The target is an FNR-like transcriptional regulator from Leuconostoc.

Target sequence: MSHSEFACVKAAPIFSHLPDDIIAQLVNISTHQKKYSAGSYIYEPDDDLSALFVVDSGQVDIFNVNDNGQELLLYSLTNHQMDIEASIFTDAKHHHFARAKVDSAICMIRRKDFQALLHRNTSLALKMLNTYGERLTALEQRQISLSLQNADERLVQYFEDLSAIRMSKTFHLDVTKKELAASLHITPETLSRLFNKLTRDGKIKLNKREVTLL

Starting minibinder sequence: HEELWRQLLPLFAKSLRFYGGLLALHAQYEEFNRRGESHSPAAQRVLRQYNEGMARAREELAQLRAIVKAIQ

Modelled complex:
């Protein structure tokens, strides 16, 4: 039993609550460490899902490729995170690409030994659902960030359009901040941050509902 | 436990495929953004679909977590 492989598996949150003798059995029977250089593929679609892995060091990106050849990042795995693919429970084939973004070391665990552990431990099912929840949260944060980048240009254009219609660089907003935030698909809190950013950048002056385009 | 896995695993697999759909919608909206077309009716439709899908995914996850906890 390698100390590095045991530490790798024990550090993974999905396993960390299990007794050390159970982790040691999994490591002794199923687990070995494998190294991948940056850009190397760990698996591709239609490969047999014979093993899962925990990242010991580095980063692995999980992604799909659409019909146009564009890569769509699903999630990234860093230290102590385990790759859990739902097909482990269905057709046992990979449906994604896994590629090392940087030099990475991973701990491979045989699928059938992981499955046997799952049948005895409902707490692992909860931890898998927690991983899915974390992925949803990360995607939501990326979308909020994208909407903010887009919204500053749209907000400036909205002000420029009002300025032209009113024939004045100073005008009252026709809508509430809540209504404006909704039209930009951001929260009112995010809109307030955007107003502050435009003010700091010297693009506007804002006094209550009165805007001066600068 | 065997009955739990038989009932939950297809639902979990479906949820992960649904996540793939959310990523596709995000990428479509991102493309409209890059072209300066984020206000177009098509871009707004994609964003609404994404927001509705995200809300549904969170509700489904909460339901799956509740089922698993009730069996523990």
């Amino acid at each position: 039993m390698s100390h590095s492989e045991f530490a790798c598996v024990k550090a993974a949150p999905i396993f960390s609550h299990l007794p050390d003798d159970i982790i040691a059995q999994l490591v002794n029977i199923s687990t070995h460490q494998k190294k991948y250089s940056a850009g190397s593929y760990i698996y591709e679609p239609d490969d047999d899902l014979s093993a899962l892995f925990v990242v010991d060091s580095g980063q692995v990106d999980i992604f799909n490729v659409n019909d146009n050849g564009q890569e769509l990042l699903l999630y990234s795995l860093t230290n102590h995170q385990m790759d859990i693919e739902a097909s482990i429970f269905t057709d046992a084939k990979h449906h994604h690409f896994a590629r090392a973004k940087v030099d990475s070391a991973i701990c491979m665990i045989r699928r059938k030994d992981f499955q046997a552990l799952l049948h005895r431990n409902t707490s692992l099912a909860l931890k898998m659902l927690n991983t899915y929840g974390e992925r949803l949260t990360a995607l939501e944060q990326r979308q909020i960030s994208l909407s903010l980048q887009n919204a500053d240009e749209r907000l400036v254009q909205y002000f420029e359009d009002l300025s032209a219609i009113r024939m004045s660089k100073t005008f009252h907003l026709d809508v509430t901040k809540k209504e404006l935030a909704a039209s930009l698909h951001i929260t009112p809190e995010t809109l307030s941050r955007l107003f502050n950013k435009l003010t700091r950048d010297g693009k506007i002056k804002l006094n209550k509902r009165e805007v001066t385009l600068l | 436990h065997e009955e739990l896995w038989r009932q939950l695993l297809p639902l979990f697999a479906k949820s992960l495929r649904f996540y793939g759909g959310l990523l596709a919608l995000h990428a479509q909206y991102e493309e409209f953004n890059r072209r300066g077309e984020s206000h177009s009716p098509a871009a707004q439709r994609v964003l609404r679909q994404y927001n509705e899908g995200m809300a549904r995914a969170r509700e489904e996850l909460a339901q799956l977590r509740a089922i698993v906890k009730a069996i523990q």

All structures and binding outcomes described here are computational predictions, not measurements.

## Trial 1: positions 1 and 23

The starting design is the first template, the best design so far, against which a variant is judged. Substituting H1→Y/L23→Y in the binder gives a large predicted loss. In the template, H1 lies in a loop against target T122, and L23, in helix 1, rests on target L139. The variant cannot be placed reliably on the target, so its contacts are unknown. Tyrosine may be too bulky for the leucine's site, but the two substitutions cannot be judged separately, and neither is kept.

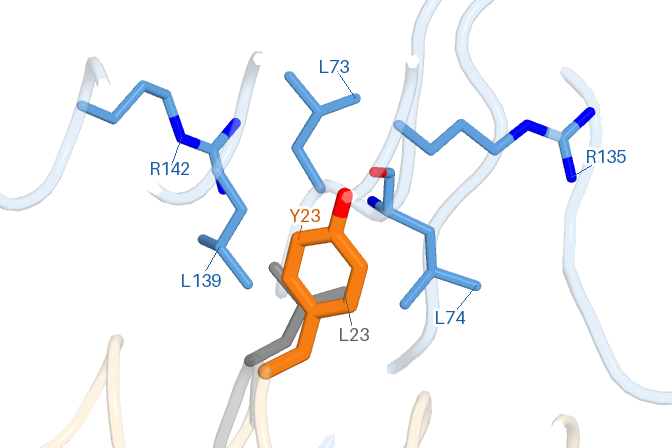
L23→Y is laid onto the template's pose, with the old side chain gray, the new one orange, and target residues including L74, L139 and R142 blue. Throughout, dashed lines are the polar contacts of just the one model drawn; some don't hold up in repeat predictions, and the text doesn't count them.

## Trial 2: positions 19 and 29

Y19→V/Y29→S is far inferior by the score and is discarded. Both tyrosines belong to binder helix 1. Y19 lies across target Y132, R135, L136 and L139, while Y29 meets target L146 and hydrogen-bonds to N150. No dependable complex emerges for the variant, plausibly because valine and serine are too short to reach these surfaces.

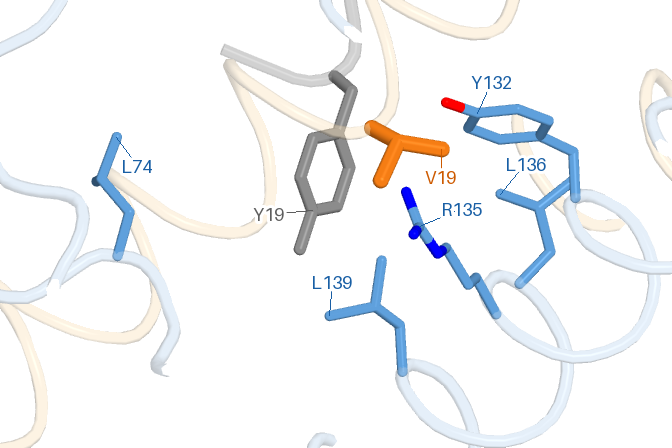
Y19→V is shown with target Y132, R135, L136 and L139.

## Trial 3: positions 23 and 54

A predicted loss follows from L23→F/M54→P, so the template stands. Its M54, in helix 2, covers target L136, L139 and E140, sharing L139 with binder L23. The variant's placement is uncertain. Proline lacks the backbone hydrogen-bond donor that a helix uses and may distort helix 2, although the ring at position 23 could also be responsible.

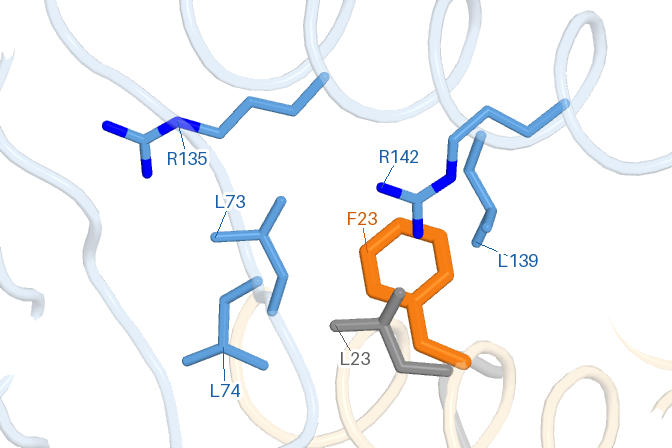
L23→F is overlaid on the template's pose beside target L74, L139 and R142.

## Trial 4: positions 44 and 54

Q44→Y/M54→F, both in helix 2, is inferior by the score and is not retained. In the template, Q44 hydrogen-bonds to target H185, and the flexible M54 lies along a target helix. Rigid rings may fit these sites less easily, but without a trustworthy model of the new complex, that remains an inference.

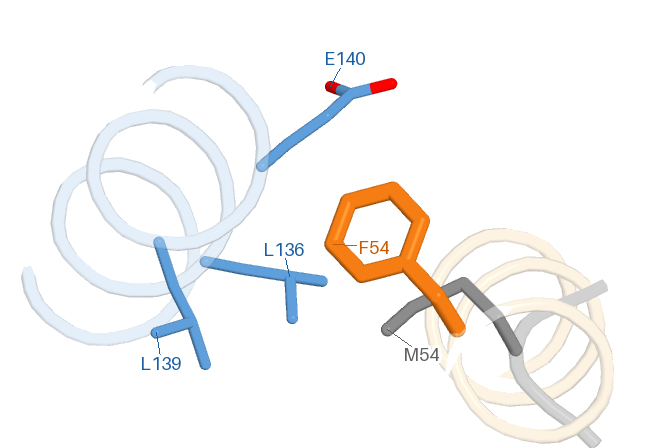
M54→F appears with target L136, L139 and E140.

## Trial 5: positions 22 and 23

The adjacent substitutions L22→K/L23→H bring a large predicted loss and are dropped. Binder L22 only grazes target L136 and L139, whereas L23 sits directly against L139. The variant has no well-defined position on the target. Replacing two leucines with a charge and a polar ring probably makes helix 1 a poorer match for this hydrophobic patch.

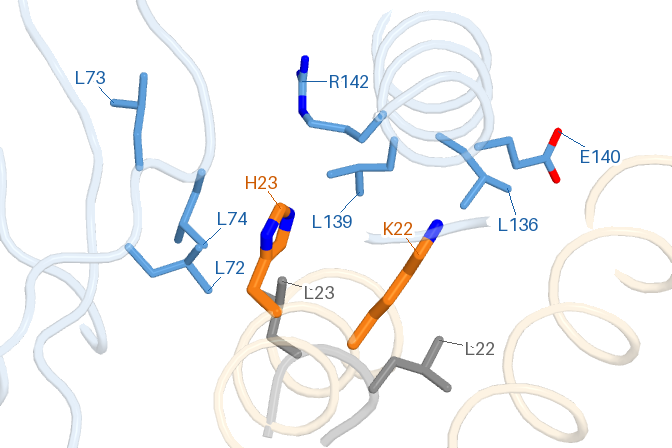
L22→K/L23→H is shown near target L72, L74, L136 and L139.

## Trial 6: positions 23 and 47

With L23→Y/L47→F, the design is far inferior by the score, and the template is unchanged. Binder L47, in helix 2, originally touches target H185; the variant's contacts cannot be assigned with confidence. Tyrosine at position 23 has now accompanied a large loss with two different partners, which casts suspicion on the shared substitution.

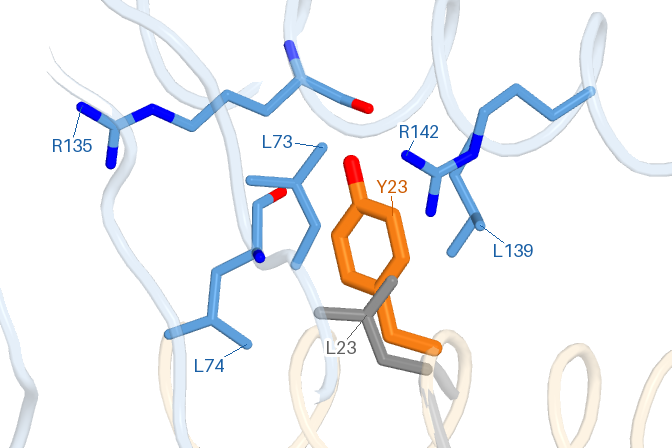
L23→Y is superimposed on the template's pose among target L73, L74, R135, L139 and R142.

## Trial 7: positions 54 and 65

M54→E/R65→M leaves the score about level and is not adopted. E54 gives up methionine's contacts with target L136 and L139 and puts a negative charge near target E140. Farther along helix 2, M65 trades a hydrogen bond to target N130 for nonpolar contact with L126 and L129. Binder R58 also reaches target L136, while binder Q44 loses its bond to target H185. The added packing may offset the costs.

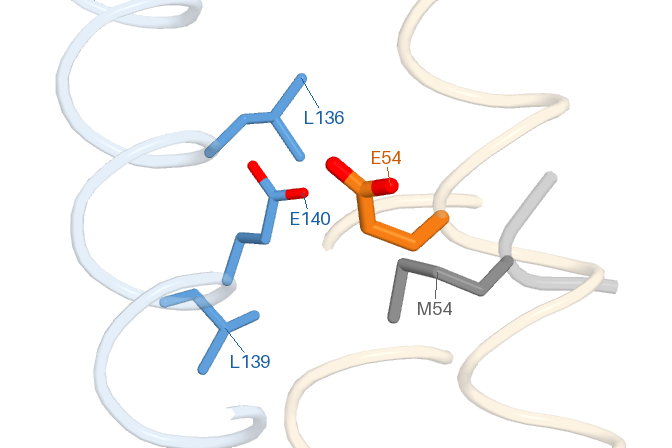
M54→E is drawn beside target L136, L139 and E140.

## Trial 8: positions 8 and 9

L8→F/L9→N produces a large predicted gain, and this variant becomes the template. In helix 1, L8 has no consistent partner, but F8 reaches target L129. N9 touches target F89, as the leucine does. Further contacts appear between binder F12 and target Y132, binder A13 and target A86, and binder R58 and target L136. The larger hydrophobic surface of F8 is the more obvious explanation, perhaps seating the helix more snugly, but neither substitution is tested alone.

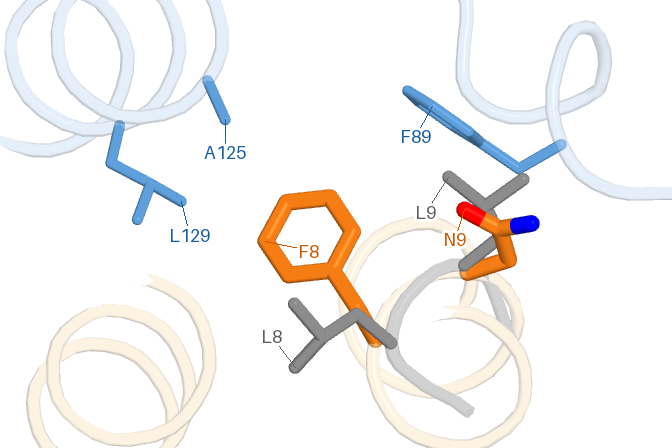
L8→F/L9→N is shown with target F89, A125 and L129.

## Trial 9: positions 39 and 50

H39→F/Y50→F makes little difference to the score, so the template stays. In the binder's loop, H39 has no steady partner, whereas F39 touches target R154 and L184; meanwhile, binder S38 loses its hydrogen bond to target N150. In helix 2, F50 keeps tyrosine's contacts with target L139 and Q143 and adds E140. The hydroxyl seems dispensable, and the extra contacts bring no clear net benefit.

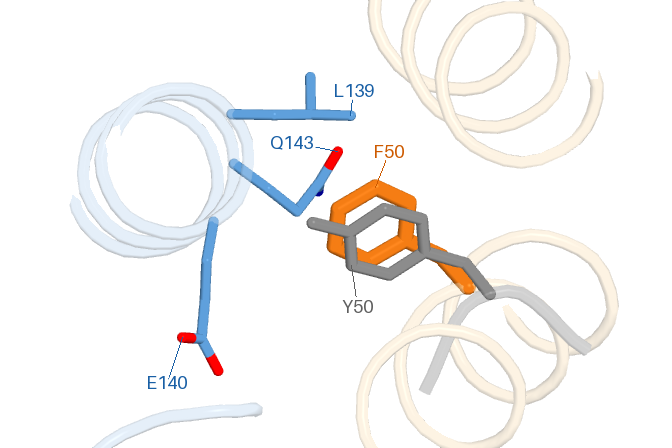
Y50→F appears against target L139, E140 and Q143.

## Trial 10: positions 9 and 19

N9→M/Y19→R results in a large predicted loss and is rejected. M9 preserves the contact with target F89. Y19, however, lies against target Y132, R135 and L136, and R19 holds none of these. Hydrogen bonds from binder H26, N33 and Q44 to target Q143, N150 and H185 also vanish, though binder Y29 gains contact with N150. Removal of the ring is the likelier cause, consistent with the valine in trial 2, and repulsion from target R135 may add to it.

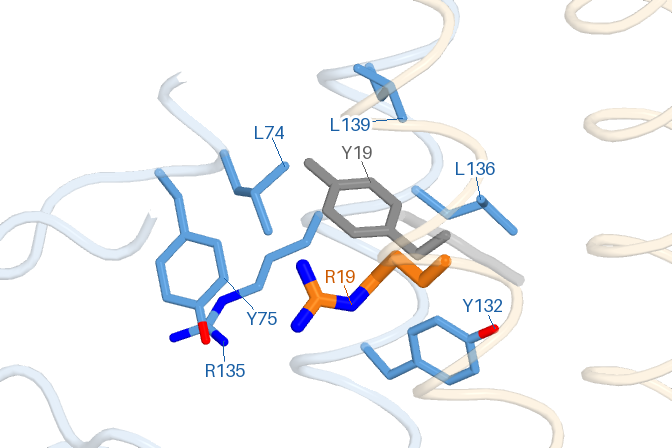
Y19→R is shown among target Y132, R135, L136 and L139.

## Trial 11: positions 18 and 39

The score is essentially unchanged by F18→R/H39→F, and neither is carried forward. Position 18 in helix 1 makes no lasting target contact with either side chain, which may explain why it accepts a charge. F39 now meets target R154 and Q157. Elsewhere, binder S15 gains a hydrogen bond to target Y132, while binder Q44 loses one to target H185. Again, added loop contacts yield no evident advantage.

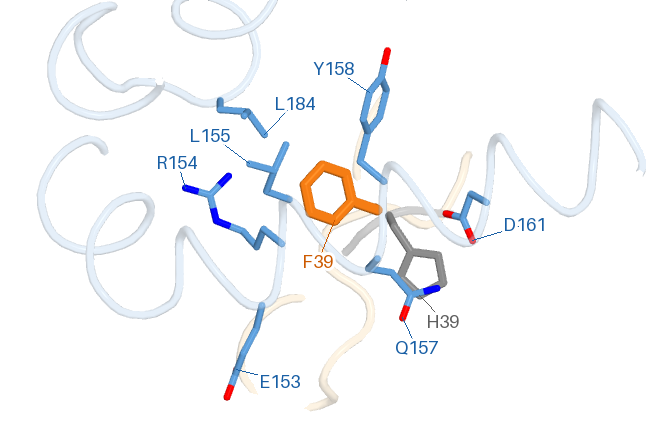
H39→F is drawn with target residues including R154, Q157 and L184.

## Trial 12: positions 44 and 50

Q44→N/Y50→H roughly ties with the template, which is retained. The shorter N44 loses the hydrogen bond to target H185 and only brushes that residue. H50 stays against target Q143 but no longer reaches L139, and binder R65 picks up contact with target L129. The bond to H185 thus appears to matter little, and position 50 seems to tolerate different rings.

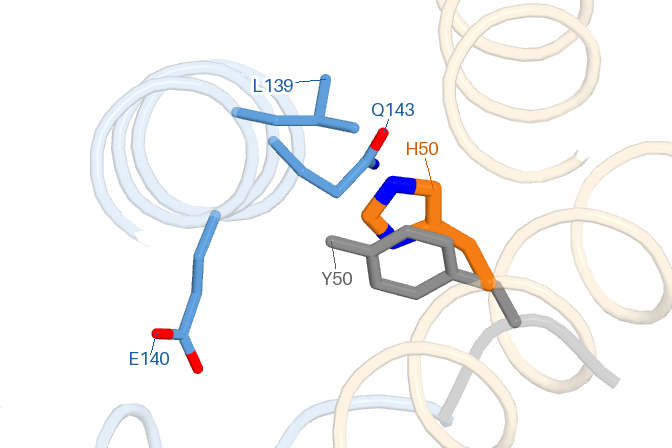
Y50→H is shown beside target L139, E140 and Q143.

## Trial 13: positions 20 and 50

G20→P/Y50→F is superior by the score and becomes the template. Binder G20 scarcely reaches L74, on a target strand, whereas the proline ring rests against it. F50 again adds target E140 to its contacts with L139 and Q143. Binder Q44 loses its bond to target H185, and binder R58 its contact with target L136.

Because Y50→F is part of a neutral pair in trial 9, proline is the more plausible source of the predicted gain, although it is not isolated. Proline usually strains a helix, but here the nonpolar surface it adds may outweigh that cost, especially as glycine is itself a poor helix former.

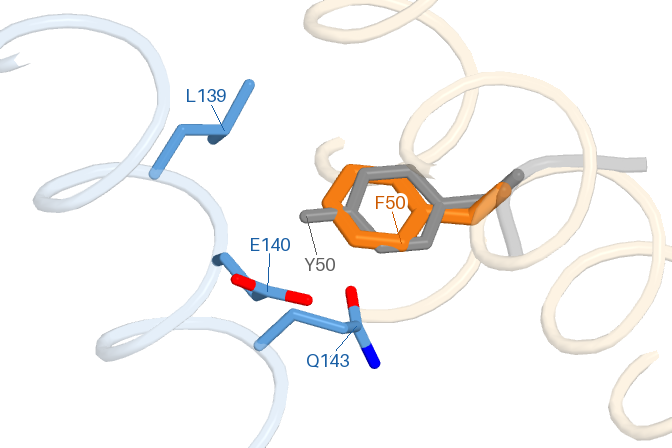
Y50→F is pictured with target L139, E140 and Q143.

## Trial 14: positions 23 and 61

A large predicted loss accompanies L23→F/L61→Y, and the pair is set aside. In the template, L23 nestles among target L72, L74 and L139, bridging a strand and a helix. F23 keeps L74 but exchanges the other two for L73 and R142. In helix 2, Y61 retains target L129 and adds Y132, G133 and L136.

Although some other contacts form, binder S15 loses its backbone hydrogen bond to target Y132, and binder W5 and H26 part from target H119 and L139, respectively. The larger rings may be nudging helix 1 out of place: more contact need not mean a better fit.

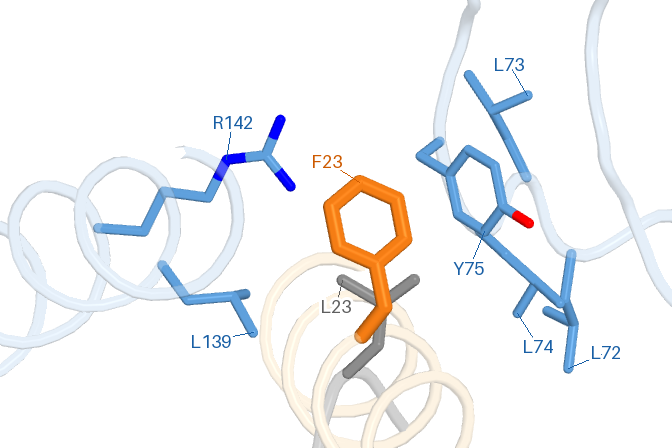
L23→F is shown amid target L72, L73, L74, L139 and R142.

## Trial 15: positions 5 and 23

W5→S/L23→W is far inferior by the score, leaving the template in place. Near the start of helix 1, W5 covers target L118, H119 and A125, a surface serine is unlikely to span. Tryptophan at position 23 probably crowds target L72, L74 and L139. Either could explain why the variant has no convincing bound arrangement.

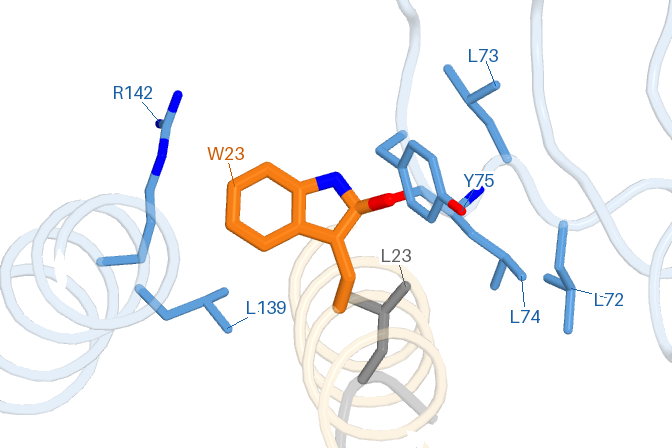
L23→W appears with target L72, L74, L139 and R142.

## The final design and the target's preferences

The best design overall comes from trial 13. It carries L8→F/L9→N/G20→P/Y50→F, is far superior to the start by the score, and has a confidently predicted interface.

Final sequence: HEELWRQFNPLFAKSLRFYPGLLALHAQYEEFNRRGESHSPAAQRVLRQFNEGMARAREELAQLRAIVKAIQ

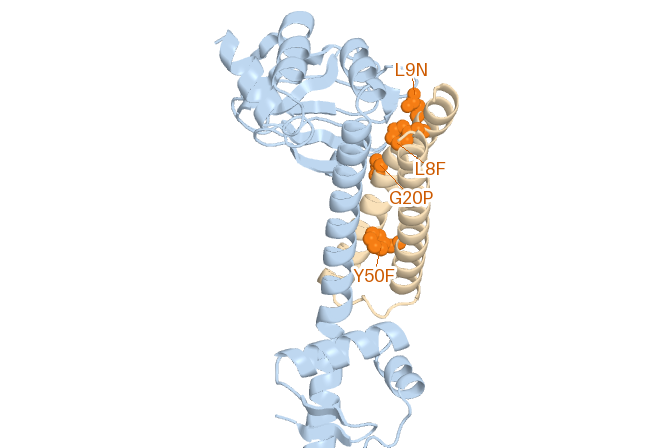
The final complex is shown with the target pale blue, the binder pale orange, and side chains that differ from the start as orange spheres.

The predictions favor a long, mostly hydrophobic face on binder helix 1. Aromatic W5, F8 and F12 together cover the target patch around F89, L118, A125 and L129, and binder Y19 spreads across target Y132, R135, L136 and L139. Compact nonpolar residues suit the neighboring strand, with binder P20 against target L74 and binder L23 among target L72, L74 and L139. On helix 2, F50 and M54 extend the packing around target L139.

Polar contacts border this face: binder R17 and R58 form salt bridges with target D91 and E140, and binder H26 and N33 hydrogen-bond to target Q143 and N150, though no trial substitutes these four. Binder positions 18, 39 and 50 appear tolerant of the changes tried.

With the caution that every substitution is tested in a pair, the predictions disfavor aromatic rings at binder position 23, valine or arginine in place of Y19 and, less certainly, serine at 5 or 29 and proline or phenylalanine at 54. Most consistently, they favor keeping tyrosine at 19 and leucine at 23.